Client: An asparagine near the start of a target helix sits beside a patch of leucines, a polar side chain on an otherwise oily stretch. The target is a STAS domain-containing protein, and my starting design is a 91-residue minibinder.

Target sequence: MTAFELPAIIDLDAIDAIRDRLADALEEGSVTVSGAGVERVSTNGLLLLVSAAETARRNHFEFAIATPSAAMGAAIERLGLSAQFSGMMRQ

Starting design: SNALTLKELKRIEKAKGYIKAIAELYPKIRKEKGDEAAKEFALEGIKELYEKFKSVDKKGFKKSLEEFLEVIKEKFPDDYEELKKMVESLQ

Folding the sequences together gives this model.
């Protein structure tokens, strides 16, 4: 299991590095990321995280978001993605 | 699940991969939260991509949007009319 922190700002400028890191980690095993520091996440940042969960599922691993920040939770709810995130969120 | 993996997202260059991811999730959000929530989700994702890619690959971006709108037109024709207007107002 690999763990690391999501950056404070998740927008298209941050996404390529996060994507590559998650893809590499999810080839090797289950991944948990911390959402505690996230101050802002864009729609496409959330789509990236949904793709991480799908990658884990296809590789028979788990992807989880520990301690999602209030900002992350609000973005998920505002954009109608609560169902897509419900299985990966950890308090 | 019908979501894109991280490998698929990386392989589909520039804006096209994210627009495809929007198209894959649109019906699920629509079913769960209604057509207004789905349209808002798509528009916010497309707007972010437009701001990033409008000066880099305008023709590729427009082609990807046309493909997305065609998917919506076939499945949700009433949504298509409103989404088309919203997308045109960005350009």
């Amino acid at each position: 299991m690999t763990a690391f922190e999501l950056p404070a700002i998740i927008d298209l400028d941050a996404i390529d590095a996060i994507r590559d890191r998650l893809a590499d980690a999810l080839e090797e095993g289950s991944v948990t990321v911390s959402g505690a520091g996230v101050e802002r996440v864009s729609t496409n940042g959330l789509l990236l995280l949904v793709s991480a969960a799908e990658t884990a599922r296809r590789n028979h691993f788990e992807f989880a978001i520990a301690t999602p920040s209030a900002a992350m939770g609000a973005a998920i709810e505002r954009l109608g993605l609560s169902a897509q995130f419900s299985g990966m969120m950890r308090q | 699940s019908n979501a894109l993996t991280l490998k698929e997202l990386k392989r589909i260059e520039k804006a096209k991969g994210y627009i495809k991811a929007i198209a894959e999730l649109y019906p699920k959000i629509r079913k769960e939260k209604g057509d207004e929530a789905a349209k808002e989700f798509a528009l916010e994702g497309i707007k972010e991509l437009y701001e990033k890619f409008k000066s880099v690959d305008k023709k590729g971006f427009k082609k990807s949007l046309e493909e997305f709108l065609e998917v919506i037109k076939e499945k949700f024709p009433d949504d298509y009319e409103e989404l088309k207007k919203m997308v045109e107002s960005l350009q």

Consultant: That is the target's Asn44, which meets the binder's second and third helices. Every structure and outcome here is computed by a predictive model, not measured. Each step starts from the best design so far and is compared with it.

Client: What does the swap G45Y do?

Consultant: The modelled interface deteriorates sharply. Binder Gly45, in the third helix, makes a backbone hydrogen bond with target Asn44. A tyrosine ring probably has no room there, though the variant cannot be placed reliably. Glycine stays.

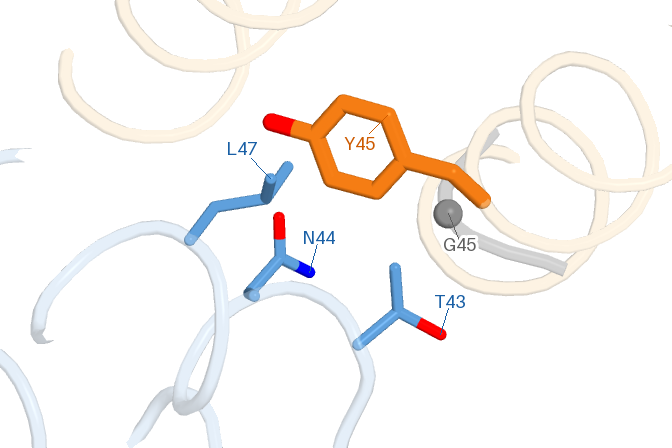
G45Y with target Thr43, Asn44 and Leu47, showing the old side chain in gray, the new one in orange and target residues in blue. Each close-up shows one of several predicted models, with close polar atoms joined by dashes; the description keeps to bonds found in a majority of the models.

Client: And K10Y, in the first helix?

Consultant: It is predicted to be harmless but no gain, so lysine stays. Tyrosine still lies against target Arg19 but loses the salt bridge to Asp20, while binder Leu6 and Leu9 shed some packing. That bridge appears dispensable.

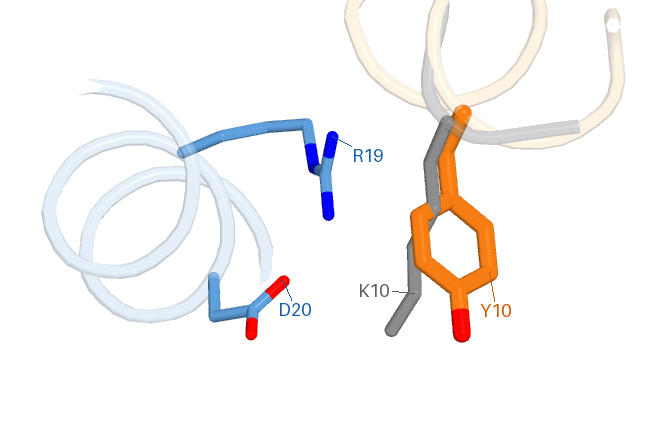
K10Y beside target Arg19 and Asp20.

Client: What about reversing a charge with E48R?

Consultant: Predicted binding is weaker, and the swap is dropped. Binder Glu48, in the third helix, hydrogen-bonds to target Ser42 and Asn44 and to the backbone of Leu12 and Asn44. The variant's position is uncertain, but arginine presumably cannot replace a carboxylate as a hydrogen-bond acceptor.

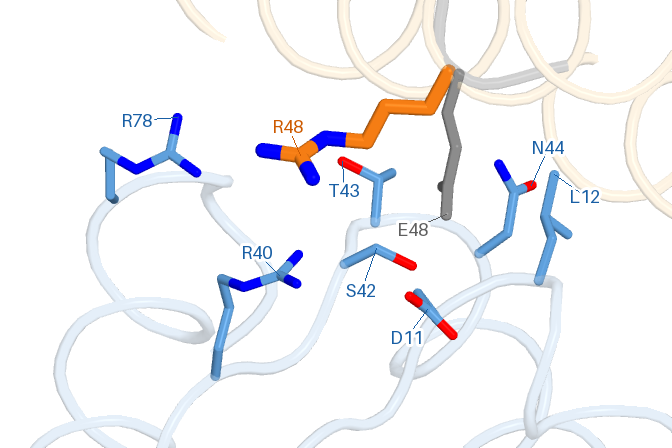
E48R laid onto the earlier design's pose, near target Leu12, Ser42 and Asn44.

Client: How does F41K fare?

Consultant: The predicted effect is negative, so phenylalanine remains. This third-helix ring rests against target Thr43, Leu47 and Leu81. No dependable arrangement emerges with lysine, whose charge probably suits that largely hydrophobic patch poorly.

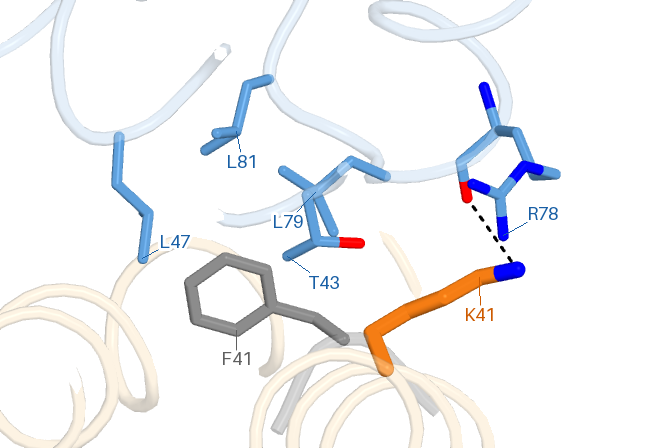
F41K among target Thr43, Leu47, Leu79 and Leu81.

Client: Suppose S1N and L49Y come together?

Consultant: The pair is predicted to be harmful, and neither is kept. Binder Ser1, in the opening loop, hydrogen-bonds to target Glu54, while binder Leu49, in the third helix, sits against target Leu12 and Asn44. With both changed and no trustworthy model of the complex, the blame cannot be divided.

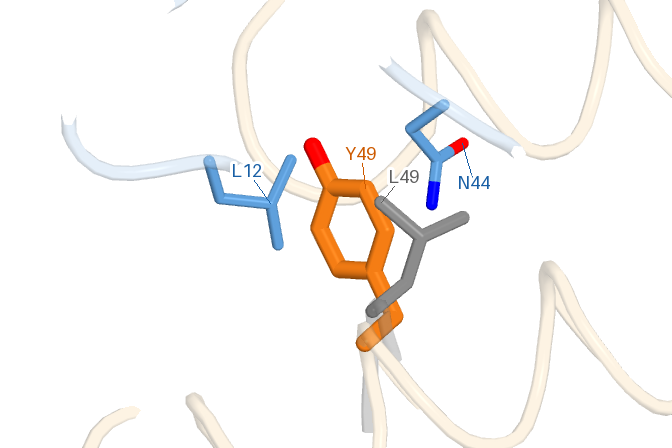
L49Y next to target Leu12 and Asn44.

Client: What happens with L4P, in the opening loop?

Consultant: The modelled interface improves, making this the best design so far. Proline keeps the backbone hydrogen bond to target Ser51, while binder Ser1 and Ala3 lose their contacts with target Glu54 and Arg58. The contacts don't explain the gain; proline may stiffen the loop in a useful shape.

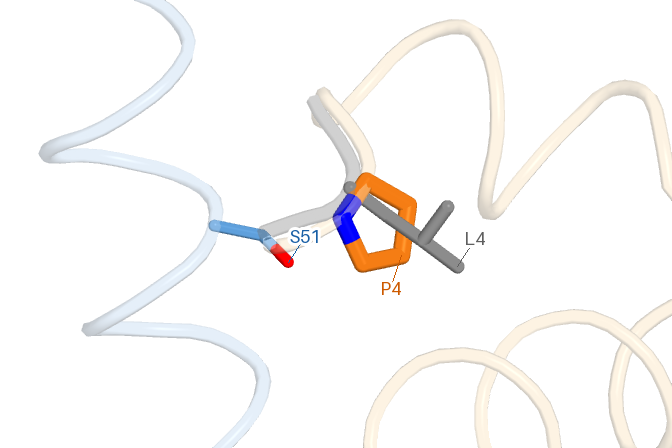
L4P alongside target Ser51.

Client: And L49M on its own?

Consultant: It is predicted to diminish binding, so leucine stays. Methionine is also hydrophobic, yet leaves the binder's placement unclear. Leucine's compact, branched shape may fit target Leu12 and Asn44 better than a longer side chain does.

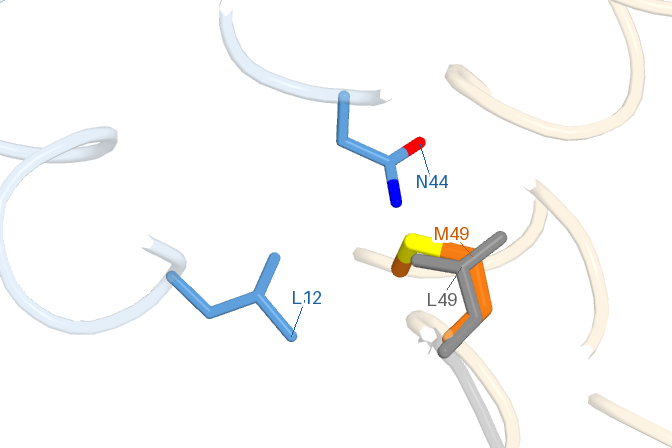
L49M with target Leu12 and Asn44.

Client: What does K14Y do in the second helix?

Consultant: The modelled interface deteriorates, and lysine is retained. Binder Lys14 forms a salt bridge with target Asp16, whereas tyrosine only grazes Asp16 and Arg19. The bridge from binder Glu8 to target Arg58 also disappears, so the ring seems to cost charge pairing while adding little.

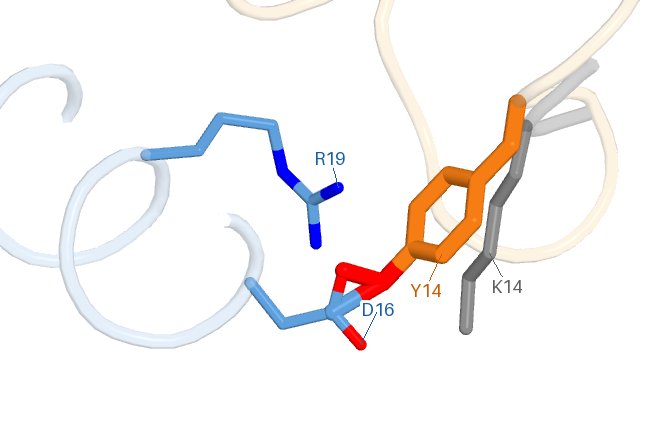
K14Y near target Asp16 and Arg19.

Client: How about E48L?

Consultant: Predicted binding is much weaker, so glutamate stays. Leucine's side chain cannot make the hydrogen bonds to target Ser42 and Asn44. The variant has no reliable placement, but a neutral replacement failing too suggests that arginine's problem goes beyond its positive charge.

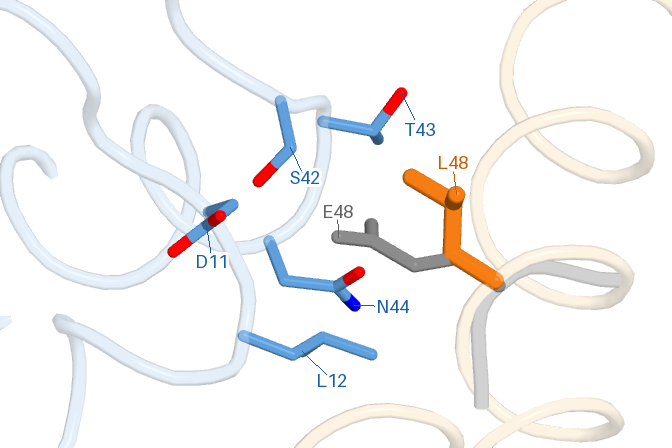
E48L facing target Leu12, Ser42 and Asn44.

Client: What follows from L6M, in the first helix?

Consultant: The predicted effect is neutral, and leucine is kept. Binder Leu6 nestles among target Arg19, Leu22, Ala23, Leu48, Ser51, Ala52 and Thr55. Methionine preserves part of that packing and the backbone hydrogen bond to Thr55, apparently enough, even though binder Lys7 loses its bridge to target Glu27 and binder Lys10 leaves target Arg19.

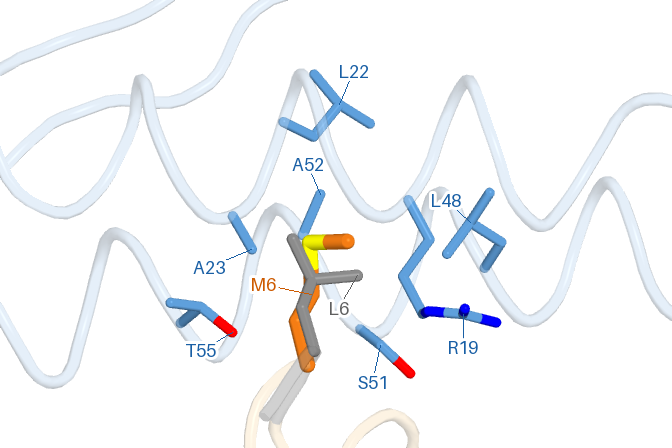
L6M surrounded by target Arg19, Leu22, Ser51, Ala52 and Thr55.

Client: And E48R again, now with Pro4 in the binder?

Consultant: At this step it is predicted to be very harmful, and it is discarded. Again the complex is too uncertain to read, and the likely cause is the loss of glutamate's hydrogen bonds around target Ser42 and Asn44.

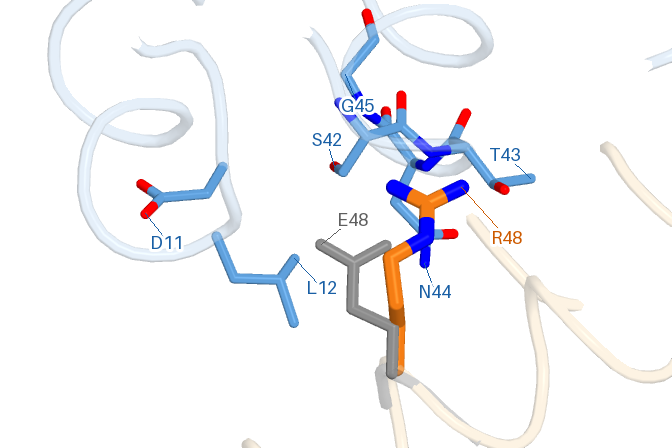
E48R overlaid on the earlier design's pose, with target Ser42, Thr43 and Asn44.

Client: What about A21L, in the second helix?

Consultant: It is predicted to boost binding and is carried forward. Alanine already touches target Leu47, and the larger leucine probably covers that hydrophobic side chain more fully. Backbone hydrogen bonds also appear elsewhere, from binder Ala3 to target Arg58 and from binder Thr5 and Leu6 to target Ser51.

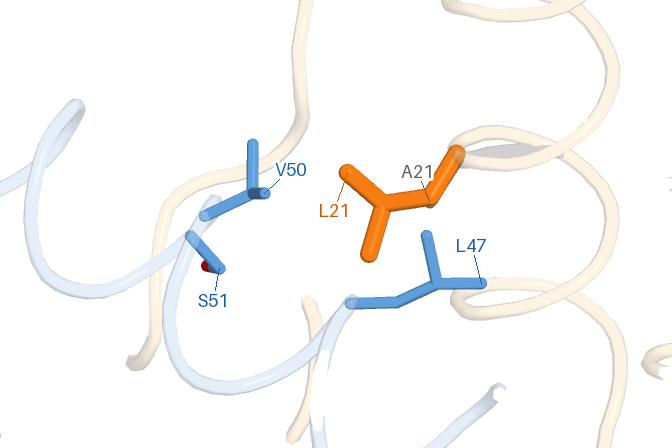
A21L beside target Leu47, Val50 and Ser51.

Client: How does F41Q turn out?

Consultant: The predicted effect is strongly negative, so phenylalanine stays. Its packing against target Thr43, Leu47 and Leu81 gives way to glancing contact with Thr43 and Leu79. A bridge gained between binder Lys14 and target Asp16 does not compensate. As with lysine, a polar side chain seems ill suited to these leucines.

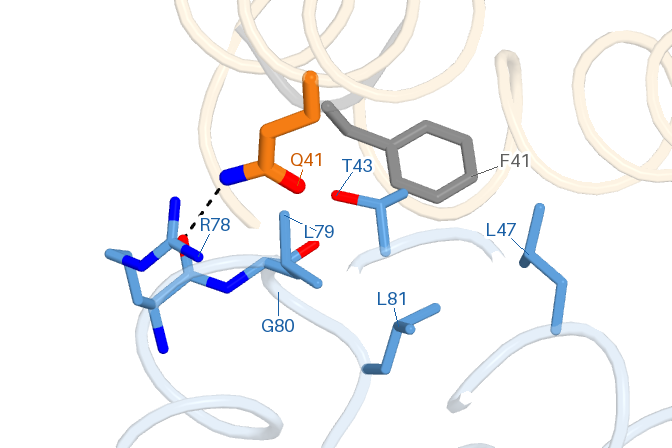
F41Q with target Thr43, Leu47, Leu79 and Leu81.

Client: And K33Y, in the second helix?

Consultant: The modelled interface deteriorates greatly, and the swap is dropped. Both side chains touch target Gly80, but only lysine hydrogen-bonds to the backbone of Glu77. Binder Leu25 also loses contact with target Val50. Lysine's long reach and charged tip may secure this edge of the site.

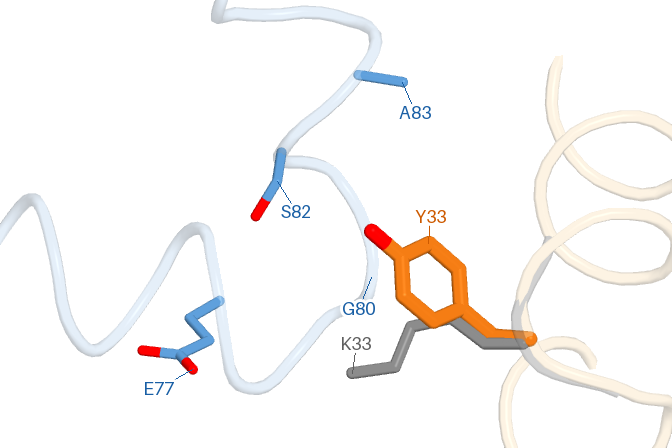
K33Y near target Glu77, Gly80 and Ser82.

Client: What do K28Y and I29V do together?

Consultant: Predicted binding is much stronger, and both second-helix swaps join the best design so far. Tyrosine settles against target Gln84, which lysine hardly reaches, while valine keeps isoleucine's contacts with target Gly80 and Leu81. Binder Leu25 gains packing against target Leu47, and binder Glu32 now touches target Gly80 and hydrogen-bonds to the backbone of Ser82. A broad ring beside a smaller neighbour may seat the helix better, but neither swap can be credited alone.

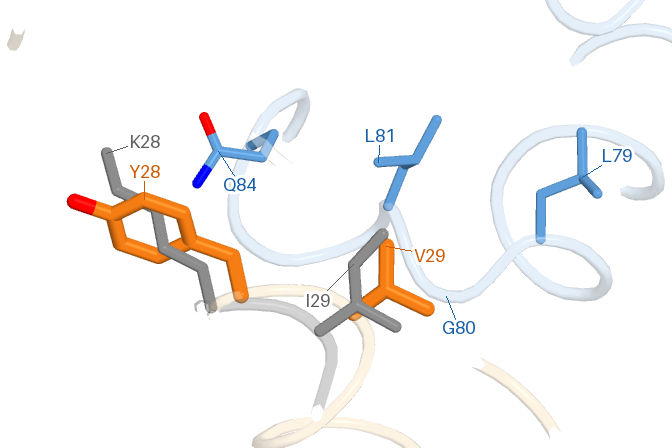
K28Y and I29V opposite target Gly80, Leu81 and Gln84.

Client: What does Y18V do in that helix?

Consultant: It is predicted to diminish binding, so tyrosine remains. The ring lies against target Ile15 and Asn44, whereas valine only skims Asn44 and Leu47 and is probably too short. Binder Thr5 and Leu6 also lose their backbone bonds to target Ser51, and binder Leu25 parts from target Leu47.

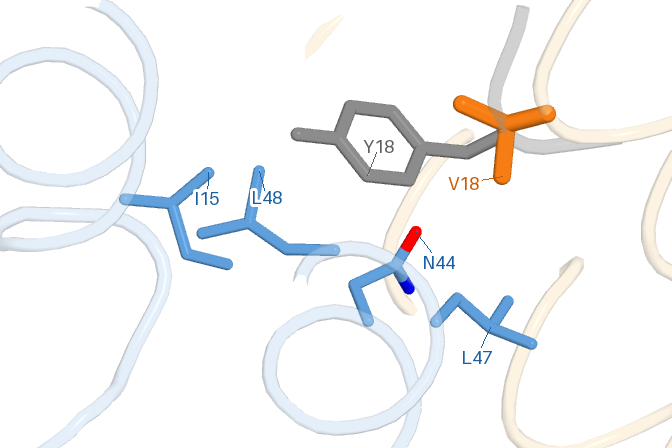
Y18V among target Ile15, Asn44 and Leu47.

Client: And L6F with K33D?

Consultant: The pair is predicted to be severely harmful, and neither is kept. Phenylalanine may crowd the pocket around target Leu22 and Ala52, while aspartate may repel target Glu77, which binder Lys33 now holds in a salt bridge. With no credible arrangement for the variant, either or both could be responsible.

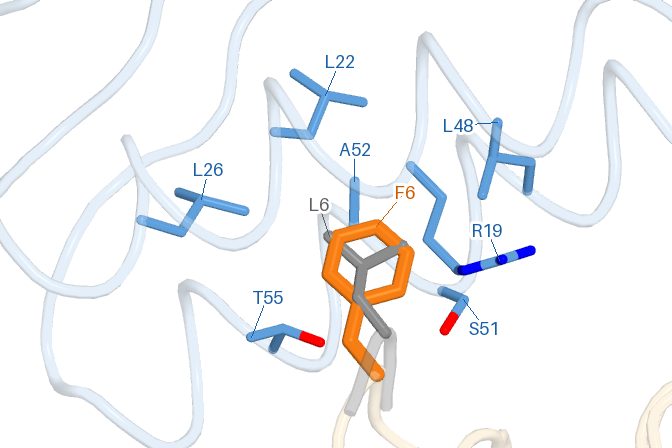
L6F amid target Leu22, Leu48, Ala52 and Thr55.

Client: Which design is best overall?

Consultant: The one carrying L4P, A21L, K28Y and I29V. Its interface is modelled with confidence, and its predicted binding is much stronger than the starting design's.

Final design: SNAPTLKELKRIEKAKGYIKLIAELYPYVRKEKGDEAAKEFALEGIKELYEKFKSVDKKGFKKSLEEFLEVIKEKFPDDYEELKKMVESLQ

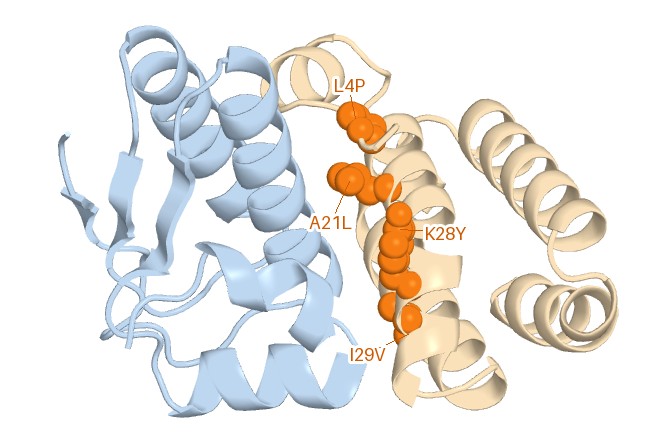
The whole final complex, with the target in pale blue, the binder in pale orange and the side chains that differ from the start as orange spheres.

Client: So what does this target want from a binder?

Consultant: Around target Asn44, the predictions favor a close, specific fit from the binder: a hydrogen-bonding glutamate at 48, tiny glycine at 45, leucine at 49 and a tyrosine ring at 18. Over target Leu47 and Leu81, they favor hydrophobic cover from binder Leu21, Leu25 and Phe41, with Tyr28 and Val29 taken as a pair. They also favor proline at binder position 4, leucine or methionine at 6, and lysines at 14 and 33, near target Asp16 and Glu77.

On the binder, they argue against bulk at 45, polar side chains at 41, arginine or leucine at 48, methionine at 49, a short side chain at 18, and tyrosine at 14 or 33.